# Side-chain swaps in an antibody Fv against the IS66 accessory protein TnpB

A helical glutamate, contacted by both chains of the starting antibody, marked this site on TnpB, an IS66 family insertion sequence accessory protein from Gammaproteobacteria. Nothing here was measured; every structure and effect is a prediction.

Target: MKMFLDVPQVYLHKQPVDFRKSINGLSLLVEQEMQLSPFSGALFVFCNQQRTRLKVLYWDSTGFCLWYKRLEKDKFRWPRQMPGKILSISEQQWHWLLQGVDIQKITAHQPLHYQSVG

Starting Fv: VH: QVQLVQSGGGVVQPRRSLRLSCAASGFTFSDHDMHWVRQAPGKGLEWVAVITMLLGRTYYADSVKGRFTVSRDNSKNTLYLQMNSLRAEDTSVYYCARAEYVRVSGYQYTLLFDTWGQGTLVTVSS VL: QPVLTQPPSASGSPGQRVTISCSGSSSNVSSGGVNWYQQLPGTAPKLLIYSYTNRPSGVPDRFSGSKSGTSASLAISGLQSEDEAVYYCAATDSSFNFSIVFGGGTKLTVL

Co-folded model of the target and the binder:
């Protein structure tokens, strides 16, 4: 089941984040560390150290929204070994990540129009 | 009504300095990223600088980096551009602009300059 | 940052339809798409079209925008003498989304 329709730009903050941070802490992190506008409508995706929890911050014209998922028995296959602080991913890669796929190790079997930026 | 009113332009010699002002009214100034855009005579638009609403961070085009400083005073609803070490190629009409993120579908947004100042001519001549 | 390429000029007679193209790199244009600004002689630019096709309130419906792949087009039907202006396409860089990148502009002459 897709969680978002018409998925905008999706940015992963590659390094783990302390999940005591909430909307205010994560929005400052987007501007300070990612050097992207937290008001852009993009999905900003964070993972905890244990890779058991994922937060998505995004602006919804009237406020910041925080989408939070906790895996009960498994871990996200987070692309921590890729270079750079920020990874821009395609809509397909986003859905694979949510399904527990390791997007670092599985190349698309269909032509991709997306290029990694970070 | 939303309005940006500019001042501070003029004729100045090379390597001198000039400060431009942009006074805002009719909106919550602190809720917007504010930009400078310039246009050399007979030429196109060139983005110059931004100051962010959240952290007050500043970013610059390579052509002005190290020479220009953007700042804002939210208590006066005023945006500034300090231009140092001016060169002949800095001769332009300078516009201030209000940034707005507009929802276009689902989670898709676009960044717009929805309000512009009237423009201030800066002429750098020897 | 993306490079947005426009023809430097365009022309048409009153009543005709004129199309102005804007081509850019698909990998660097943010998902918010291409916007269009009109600059009448001696005035500041103003927003004309946003996100390829959307027309703000107050813009006549003879102005329309379209998308084809990574390219954008502005069409002006029923051309009028007051449409003589410079038209800029604009977009943000997906790797640095605080700023707007402008095309070189297209000077439209009404004959």
């Amino acid at each position: 089941m897709k969680m978002f329709l018409d998925v905008p730009q999706v940015y992963l903050h590659k390094q783990p984040v302390d999940f005591r941070k909430s909307i205010n802490g994560l929005s400052l992190l987007v501007e300070q560390e990612m050097q992207l506008s937290p008001f852009s409508g993009a999905l900003f995706v964070f993972c905890n150290q244990q890779r058991t929890r994922l937060k998505v911050l995004y602006w919804d014209s009237t406020g910041f929204c925080l989408w939070y998922k906790r895996l009960e028995k498994d871990k996200f296959r987070w692309p921590r070994q890729m270079p750079g602080k920020i990874l821009s991913i395609s809509e397909q890669q986003w859905h694979w990540l949510l399904q527990g796929v390791d997007i670092q190790k599985i190349t698309a079997h269909q032509p991709l129009h997306y290029q990694s930026v970070g | 009504q939303v309005q940006l009113v500019q001042s501070g332009g003029g004729v100045v010699q090379p390597r001198r300095s000039l400060r431009l002002s942009c006074a805002a009214s009719g909106f919550t100034f602190s809720d917007h990223d504010m930009h400078w855009v310039r246009q050399a005579p007979g030429k196109g638009l060139e983005w110059v600088a931004v100051i962010t609403m959240l952290l007050g961070r500043t970013y610059y085009a390579d052509s002005v980096k190290g020479r220009f400083t953007v700042s804002r005073d939210n208590s006066k609803n005023t945006l500034y551009l300090q231009m140092n070490s001016l060169r002949a190629e800095d001769t332009s009409v300078y516009y201030c602009a209000r940034a707005e993120y507009v929802r276009v579908s689902g989670y898709q947004y676009t960044l717009l300059f929805d309000t512009w100042g009237q423009g201030t001519l800066v002429t750098v001549s020897s | 940052q993306p490079v947005l390429t426009q023809p430097p000029s365009a022309s048409g007679s009153p009543g005709q339809r004129v199309t102005i193209s804007c081509s850019g790199s698909s990998s660097n244009v943010s998902s918010g798409g291409v916007n269009w600004y009109q600059q009448l002689p001696g005035t500041a630019p103003k927003l004309l079209i946003y996100s390829y096709t959307n027309r703000p309130s107050g813009v006549p419906d003879r102005f329309s925008g379209s998308k084809s792949g990574t390219s954008a087009s502005l069409a002006i039907s029923g051309l009028q003498s007051e449409d003589e202006a410079v038209y800029y396409c604009a977009a943000t860089d997906s790797s640095f989304n605080f700023s707007i990148v402008f095309g070189g502009g297209t000077k439209l002459t009404v004959l």

Numbering is sequential along each chain. Binder residues carry VH or VL, while unprefixed residues, including that glutamate, Glu31, belong to the target. Each mutant was compared with the parent sequence, the best design at that point.

## VH Met53 to Phe, VL Phe96 to Tyr

VH Met53 rested on Phe39, and VL Phe96 grazed Gln35 and Leu36. The pair of swaps was strongly disfavored by the calculation and dropped. No reliable complex emerged to explain why.

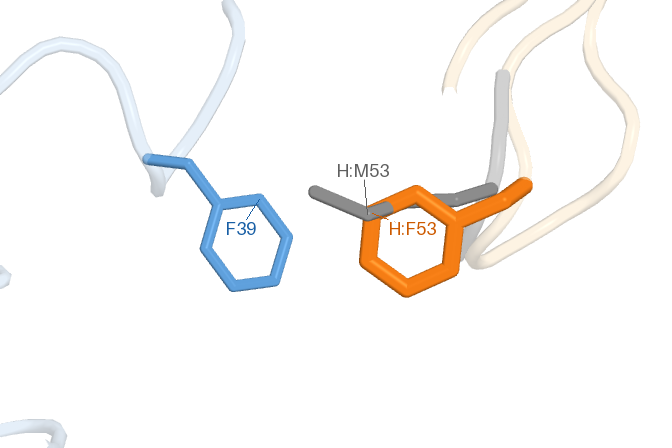
VH Met53 to Phe near target Phe39, with the old side chain gray, the new one orange and the target blue. Dashes in these pictures mark polar contacts in a single prediction; the discussion ignores those that don't recur across predictions.

## VH Arg57 to Thr

VH Arg57 lay against Gln32. The mutant was predicted to bind much more tightly and became the parent sequence. Threonine contacted and hydrogen-bonded to both Glu31 and Gln32, suggesting that a short polar side chain fitted this helix face better than a long, flexible one.

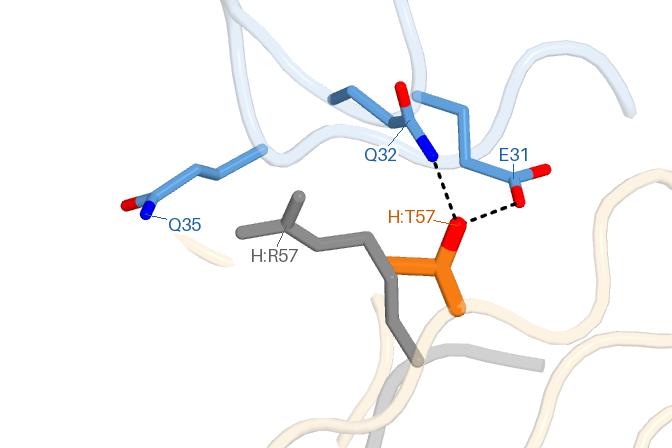
VH Arg57 to Thr, with target Glu31, Gln32 and Gln35.

## VL Ser31 to Ala, VL Gly32 to Tyr

VL Ser31 touched Gln9, whereas VL Gly32 had no steady contact. These swaps were computed to be favorable, and both were kept. Alanine only brushed Gln9, but tyrosine met Gln9 and Ser40 and hydrogen-bonded to Tyr11. The ring may have filled vacant space, although neither swap was tested alone.

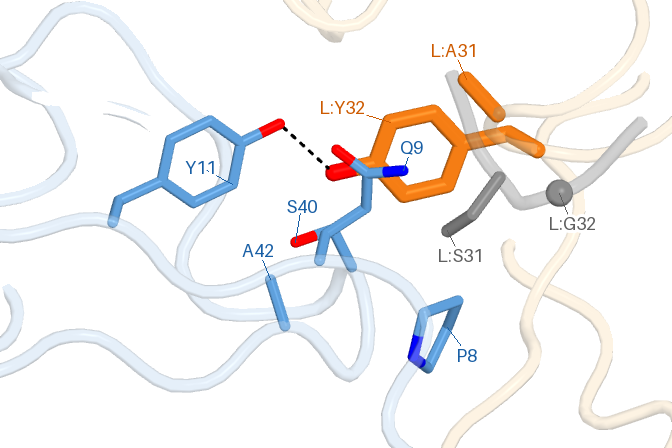
VL Gly32 to Tyr and VL Ser31 to Ala, with target Gln9, Tyr11 and Ser40.

## VL Ser95 to Tyr

VL Ser95 scarcely reached Leu36. Its replacement was predicted to be harmful and was discarded. Tyrosine reached Ser88 while VL Asn97 lost its packing against Ser37, so the added bulk may have disturbed the loop.

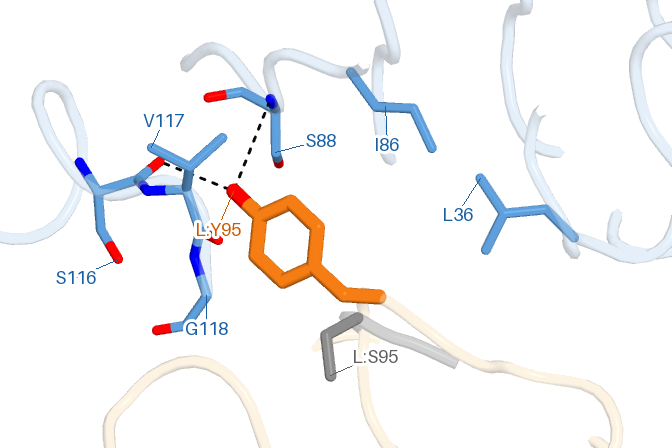
VL Ser95 to Tyr, with target Leu36 and Ser88.

## VH Tyr109 to Ile, VL Phe98 to Ser

VH Tyr109 covered Ser40, Gly41, Trp59 and Ser61 and hydrogen-bonded to the Ser61 backbone. VL Phe98 spanned Glu31, Gln35, Leu36 and Ser37. The mutant was computed to be highly unfavorable and was dropped. It had no dependable binding mode, plausibly because two broad rings were lost together.

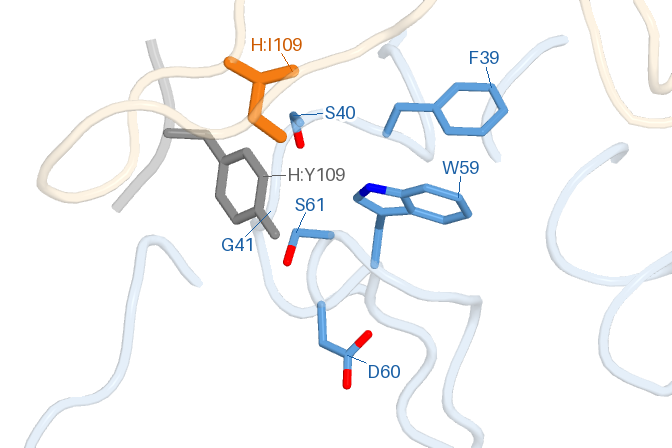
VH Tyr109 to Ile, with target Ser40, Gly41, Trp59 and Ser61.

## VH Tyr109 to Val

The same tyrosine, bridging Ser40 and Ser61, was replaced alone. Predicted to bind much more weakly, this mutant was set aside. Valine retained Ser40 and Gly41 but lost Trp59 and Ser61, probably for lack of reach and a hydroxyl.

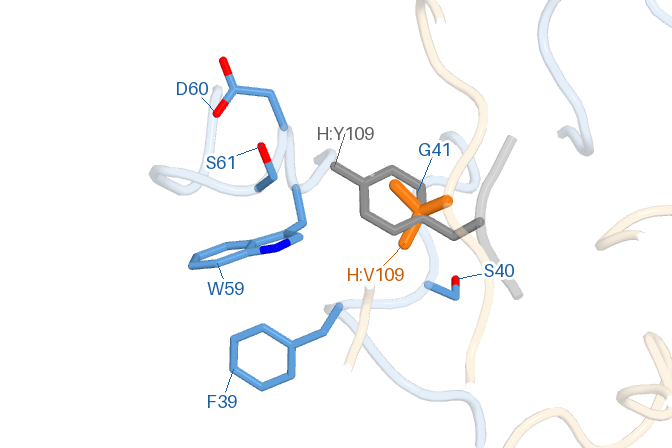
VH Tyr109 to Val, with target Ser40, Gly41, Trp59 and Ser61.

## VH Tyr107 to Ile, VL Ser26 to Ala

VH Tyr107 leaned on Tyr58, and VL Ser26 made no lasting contact. The calculation disfavored the pair, leaving the parent sequence unchanged. Isoleucine touched Pro8 instead, VH Gln108 lost Pro8, and the alanine stayed clear. Lost aromatic packing was a plausible cause.

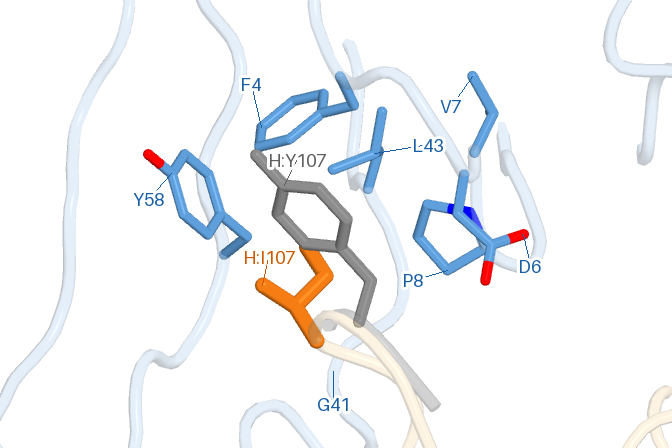
VH Tyr107 to Ile, with target Pro8 and Tyr58.

## VH Tyr107 to Val, VL Asn97 to Glu

VH Tyr107 contacted Tyr58. VL Asn97 sat against Leu36 and Ser37, hydrogen-bonding to Ser40 and the Ser37 backbone. The swaps were predicted to be very harmful and were rejected. The Fv could not be placed reliably, perhaps reflecting the lost ring, the new charge or both.

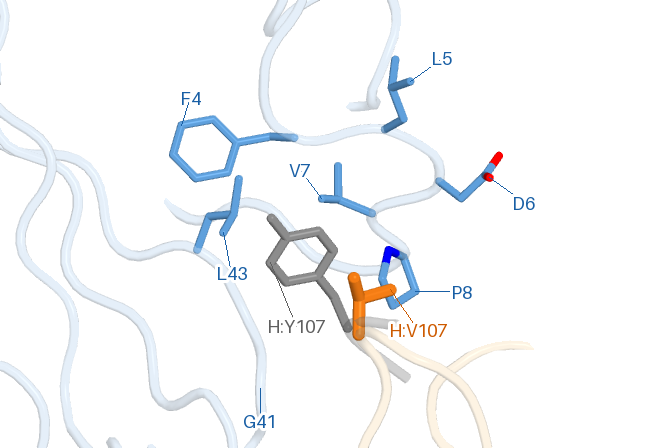
VH Tyr107 to Val, overlaid on the parent pose, with target Phe4, Val7 and Pro8.

## VH Met53 to Lys, VH Leu55 to Tyr, VH Tyr107 to Phe

VH Met53 touched Phe39, VH Leu55 lay along Leu28, Glu31 and Gln32, and VH Tyr107 met Tyr58. The calculation favored this mutant, and all three swaps were carried forward.

Lysine preserved the Phe39 contact. VH Tyr55 settled against Ser27, Leu28 and Glu31, hydrogen-bonding to Ser27, the Asn24 backbone and, through its own backbone, Glu31. VH Phe107 nestled among Phe4, Val7, Leu43 and Tyr58, and VH Leu54 gained Phe64. Both the new hydrogen bonds and the burial of a nonpolar ring could have contributed.

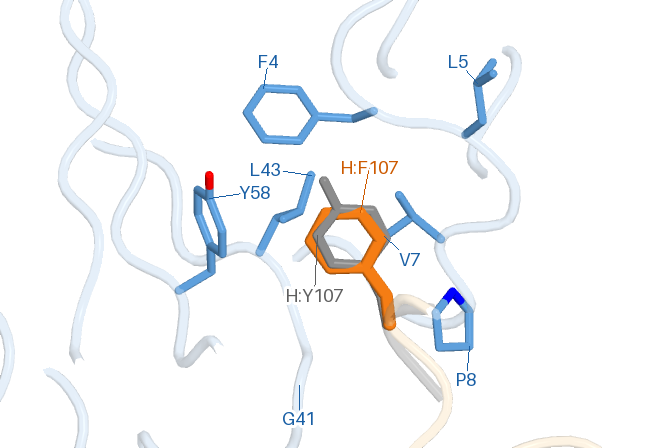
VH Tyr107 to Phe, with target Phe4, Val7, Leu43 and Tyr58.

## VL Phe98 to Tyr

VL Phe98 contacted Glu31, Gln35, Leu36 and Ser37. Adding a hydroxyl was computed to be unfavorable, so phenylalanine stayed. Tyrosine held only Leu36 and Ser37, suggesting that the ring shifted to accommodate the extra group.

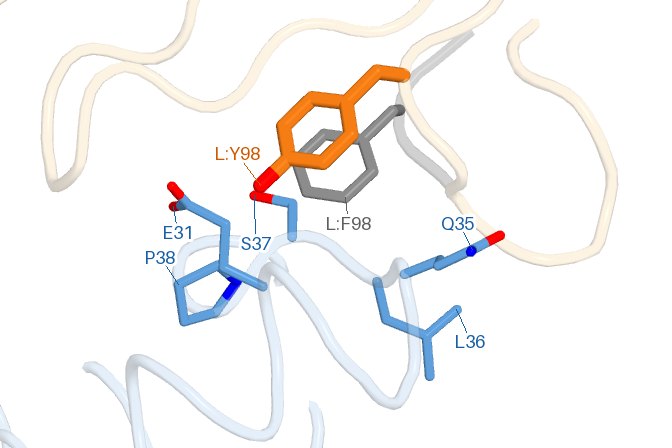
VL Phe98 to Tyr, with target Glu31, Gln35, Leu36 and Ser37.

## VH Phe107 to Tyr, VL Ser94 to Gly, VL Asn97 to Met

VH Phe107 occupied the hydrophobic patch around Leu43, the VL Ser94 backbone hydrogen-bonded to Tyr11, and VL Asn97 bonded to Ser37 and Ser40. The mutant was predicted to bind more weakly and was not kept. Tyrosine touched only Lys2, and glycine retained the backbone bond. Methionine gained packing and a backbone bond to Gln35 but lost the asparagine's hydrogen bonds. The new contacts apparently did not offset the losses.

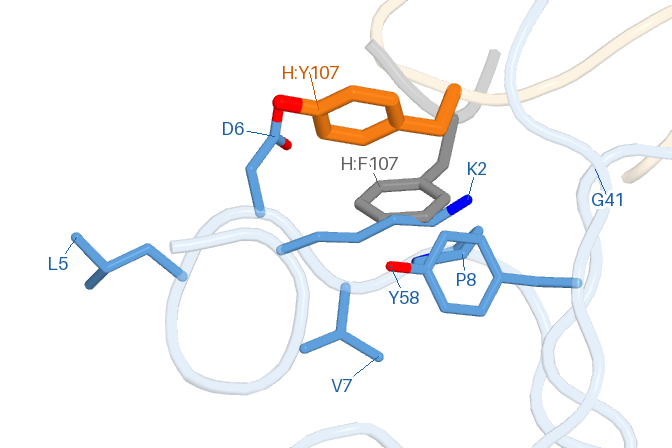
VH Phe107 to Tyr, with target Lys2, Val7 and Tyr58.

## VH Thr52 to Gly, VH Tyr101 to Arg

VH Thr52 hydrogen-bonded to Glu31, and VH Tyr101 bonded to Ser37 while covering Phe39 and Ser40. Strongly disfavored by the calculation, the pair was dropped. No trustworthy complex resulted, possibly because polar anchors on both helix and loop had changed.

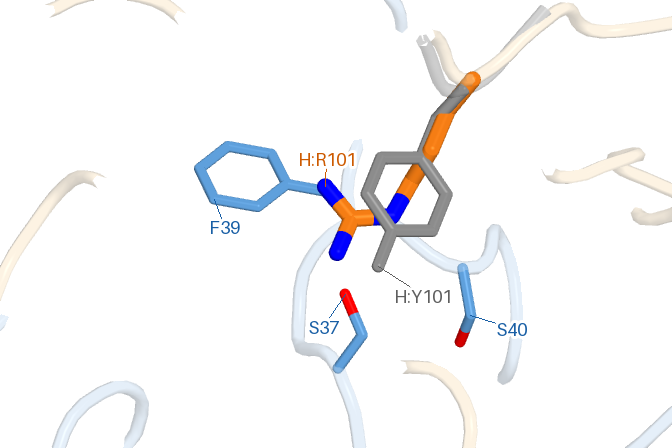
VH Tyr101 to Arg, overlaid on the parent pose, with target Ser37, Phe39 and Ser40.

## VH Tyr55 to His, VH Phe107 to Ala, VL Phe98 to Gly

VH Tyr55 lined the helix from Asn24 to Glu31, VH Phe107 filled the hydrophobic patch, and VL Phe98 reached from Glu31 to Ser37. The combination was predicted to be harmful and was discarded. Histidine kept much of the helix contact, but alanine touched only Pro8 and glycine skimmed Gln35. Reduced packing was the likely cost.

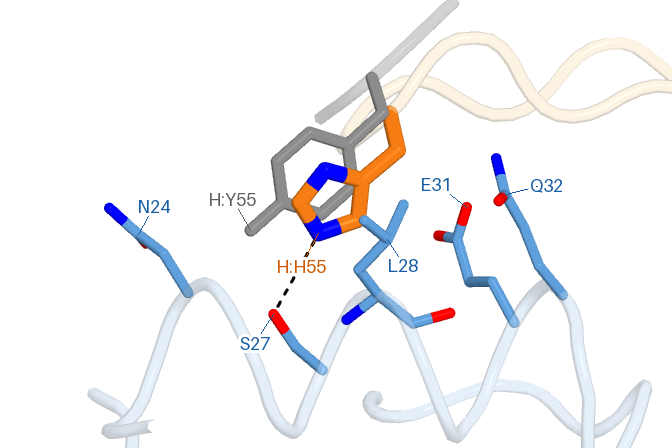
VH Tyr55 to His, with target Asn24, Ser27, Leu28 and Glu31.

## VH Tyr101 to Leu, VH Phe107 to Tyr, VH Tyr109 to Lys

VH Tyr101 engaged Ser37, Phe39 and Ser40, VH Phe107 the hydrophobic patch, and VH Tyr109 Ser40, Gly41, Trp59 and Ser61. The swaps were computed to be very unfavorable, and none was retained. With no credible placement, the loss of both original tyrosines remained only a possible explanation.

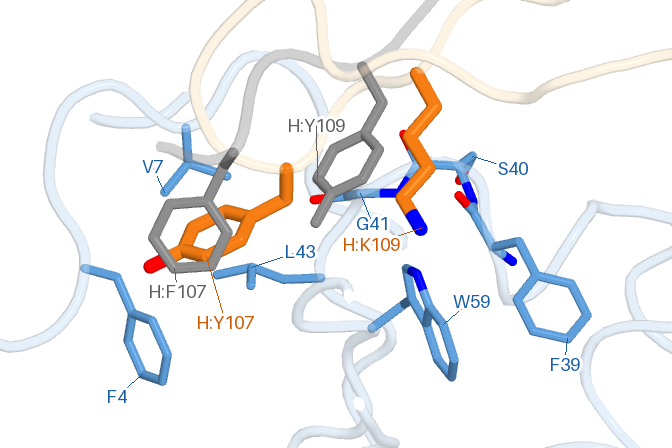
VH Phe107 to Tyr and VH Tyr109 to Lys, overlaid on the parent pose, with target Phe4, Ser40, Leu43 and Trp59.

## VH Leu54 to Asn

VH Leu54 pressed against Phe39 and Phe64. The mutant was predicted to bind far more weakly, so leucine stayed. Asparagine only grazed Glu31 and Phe39, and the hydrogen bonds from VH Tyr55 to Glu31 and VL Tyr32 to Tyr11 disappeared. A polar amide, though similar in size, probably suited this aromatic surface poorly.

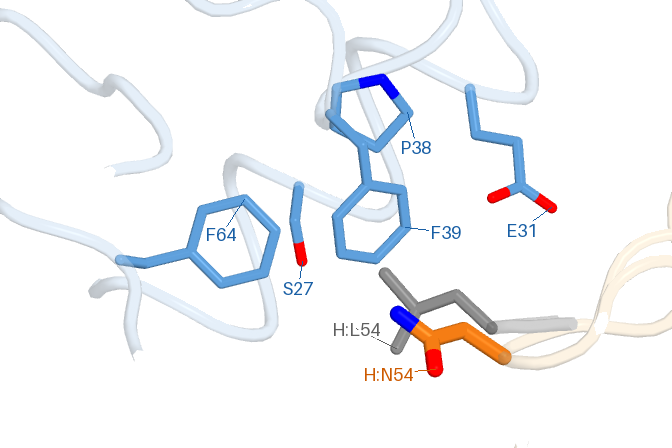
VH Leu54 to Asn, with target Glu31, Phe39 and Phe64.

## VH Phe107 to Tyr, VL Ala31 to Gly

VH Phe107 contacted Phe4, Val7, Leu43 and Tyr58, while VL Ala31 brushed Pro8 and Gln9. The pair was disfavored by the calculation and set aside. Tyrosine lost Val7 and Leu43, and glycine remained marginal. The hydroxyl probably hindered burial, although added flexibility from glycine could not be excluded.

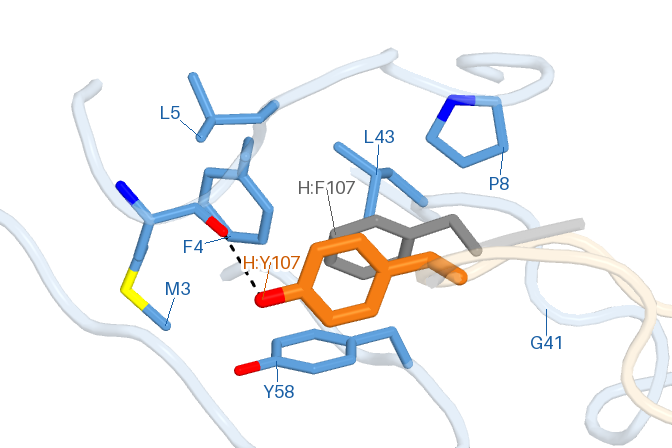
VH Phe107 to Tyr, with target Phe4, Leu43 and Tyr58.

## VH Thr52 to Tyr, VL Phe98 to Tyr

VH Thr52 hydrogen-bonded to Glu31, which VL Phe98 touched along with Gln35, Leu36 and Ser37. These swaps were predicted to be severely harmful and were rejected. No reliable arrangement was found. The VL swap had cost less alone, so crowding at VH position 52 probably added to the damage.

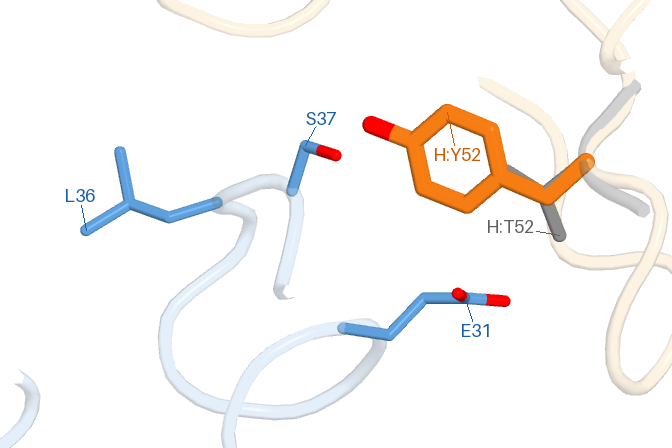
VH Thr52 to Tyr, overlaid on the parent pose, with target Glu31, Leu36 and Ser37.

## The final design

The best design combined VH Met53 to Lys, VH Leu55 to Tyr, VH Arg57 to Thr, VH Tyr107 to Phe, VL Ser31 to Ala and VL Gly32 to Tyr. It was predicted to bind much more tightly than the starting Fv, with a confidently modelled interface.

Final Fv: VH: QVQLVQSGGGVVQPRRSLRLSCAASGFTFSDHDMHWVRQAPGKGLEWVAVITKLYGTTYYADSVKGRFTVSRDNSKNTLYLQMNSLRAEDTSVYYCARAEYVRVSGFQYTLLFDTWGQGTLVTVSS VL: QPVLTQPPSASGSPGQRVTISCSGSSSNVSAYGVNWYQQLPGTAPKLLIYSYTNRPSGVPDRFSGSKSGTSASLAISGLQSEDEAVYYCAATDSSFNFSIVFGGGTKLTVL

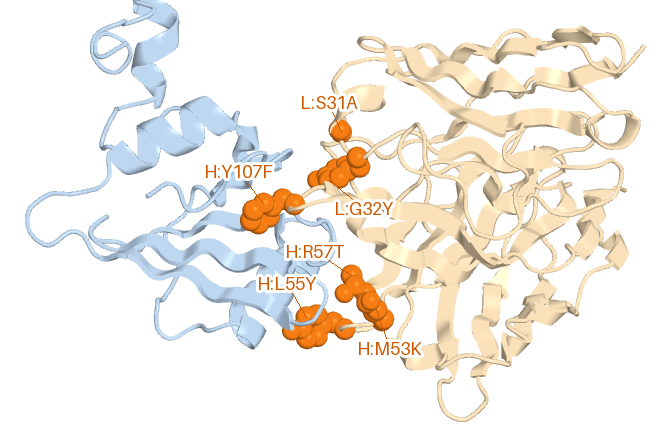
The final complex, with the target pale blue, the binder pale orange and side chains that differ from the start as orange spheres.

## What the target wants from a binder

Along the target helix, the predictions favored small hydrogen-bonding side chains, VH Thr52 and VH Thr57, at Glu31, with VH Tyr55 extending toward Asn24 and Ser27. They favored nonpolar side chains at three sites: VH Leu54 on Phe39 and Phe64, VH Phe107 in the patch around Leu43, and VL Phe98 beside Leu36. Around Ser37, Ser40, Ser61 and Tyr11, the preferred design combined packing with hydrogen bonds through VH Tyr101, VH Tyr109, VL Tyr32 and VL Asn97.

Single swaps argued against asparagine at VH 54, arginine at VH 57, valine at VH 109 and tyrosine at VL 95 or VL 98. Combined swaps suggested, less firmly, that the predictions also disfavored shrinking or hydroxylating VH Phe107 and replacing VH Thr52, VH Tyr101 or VL Asn97.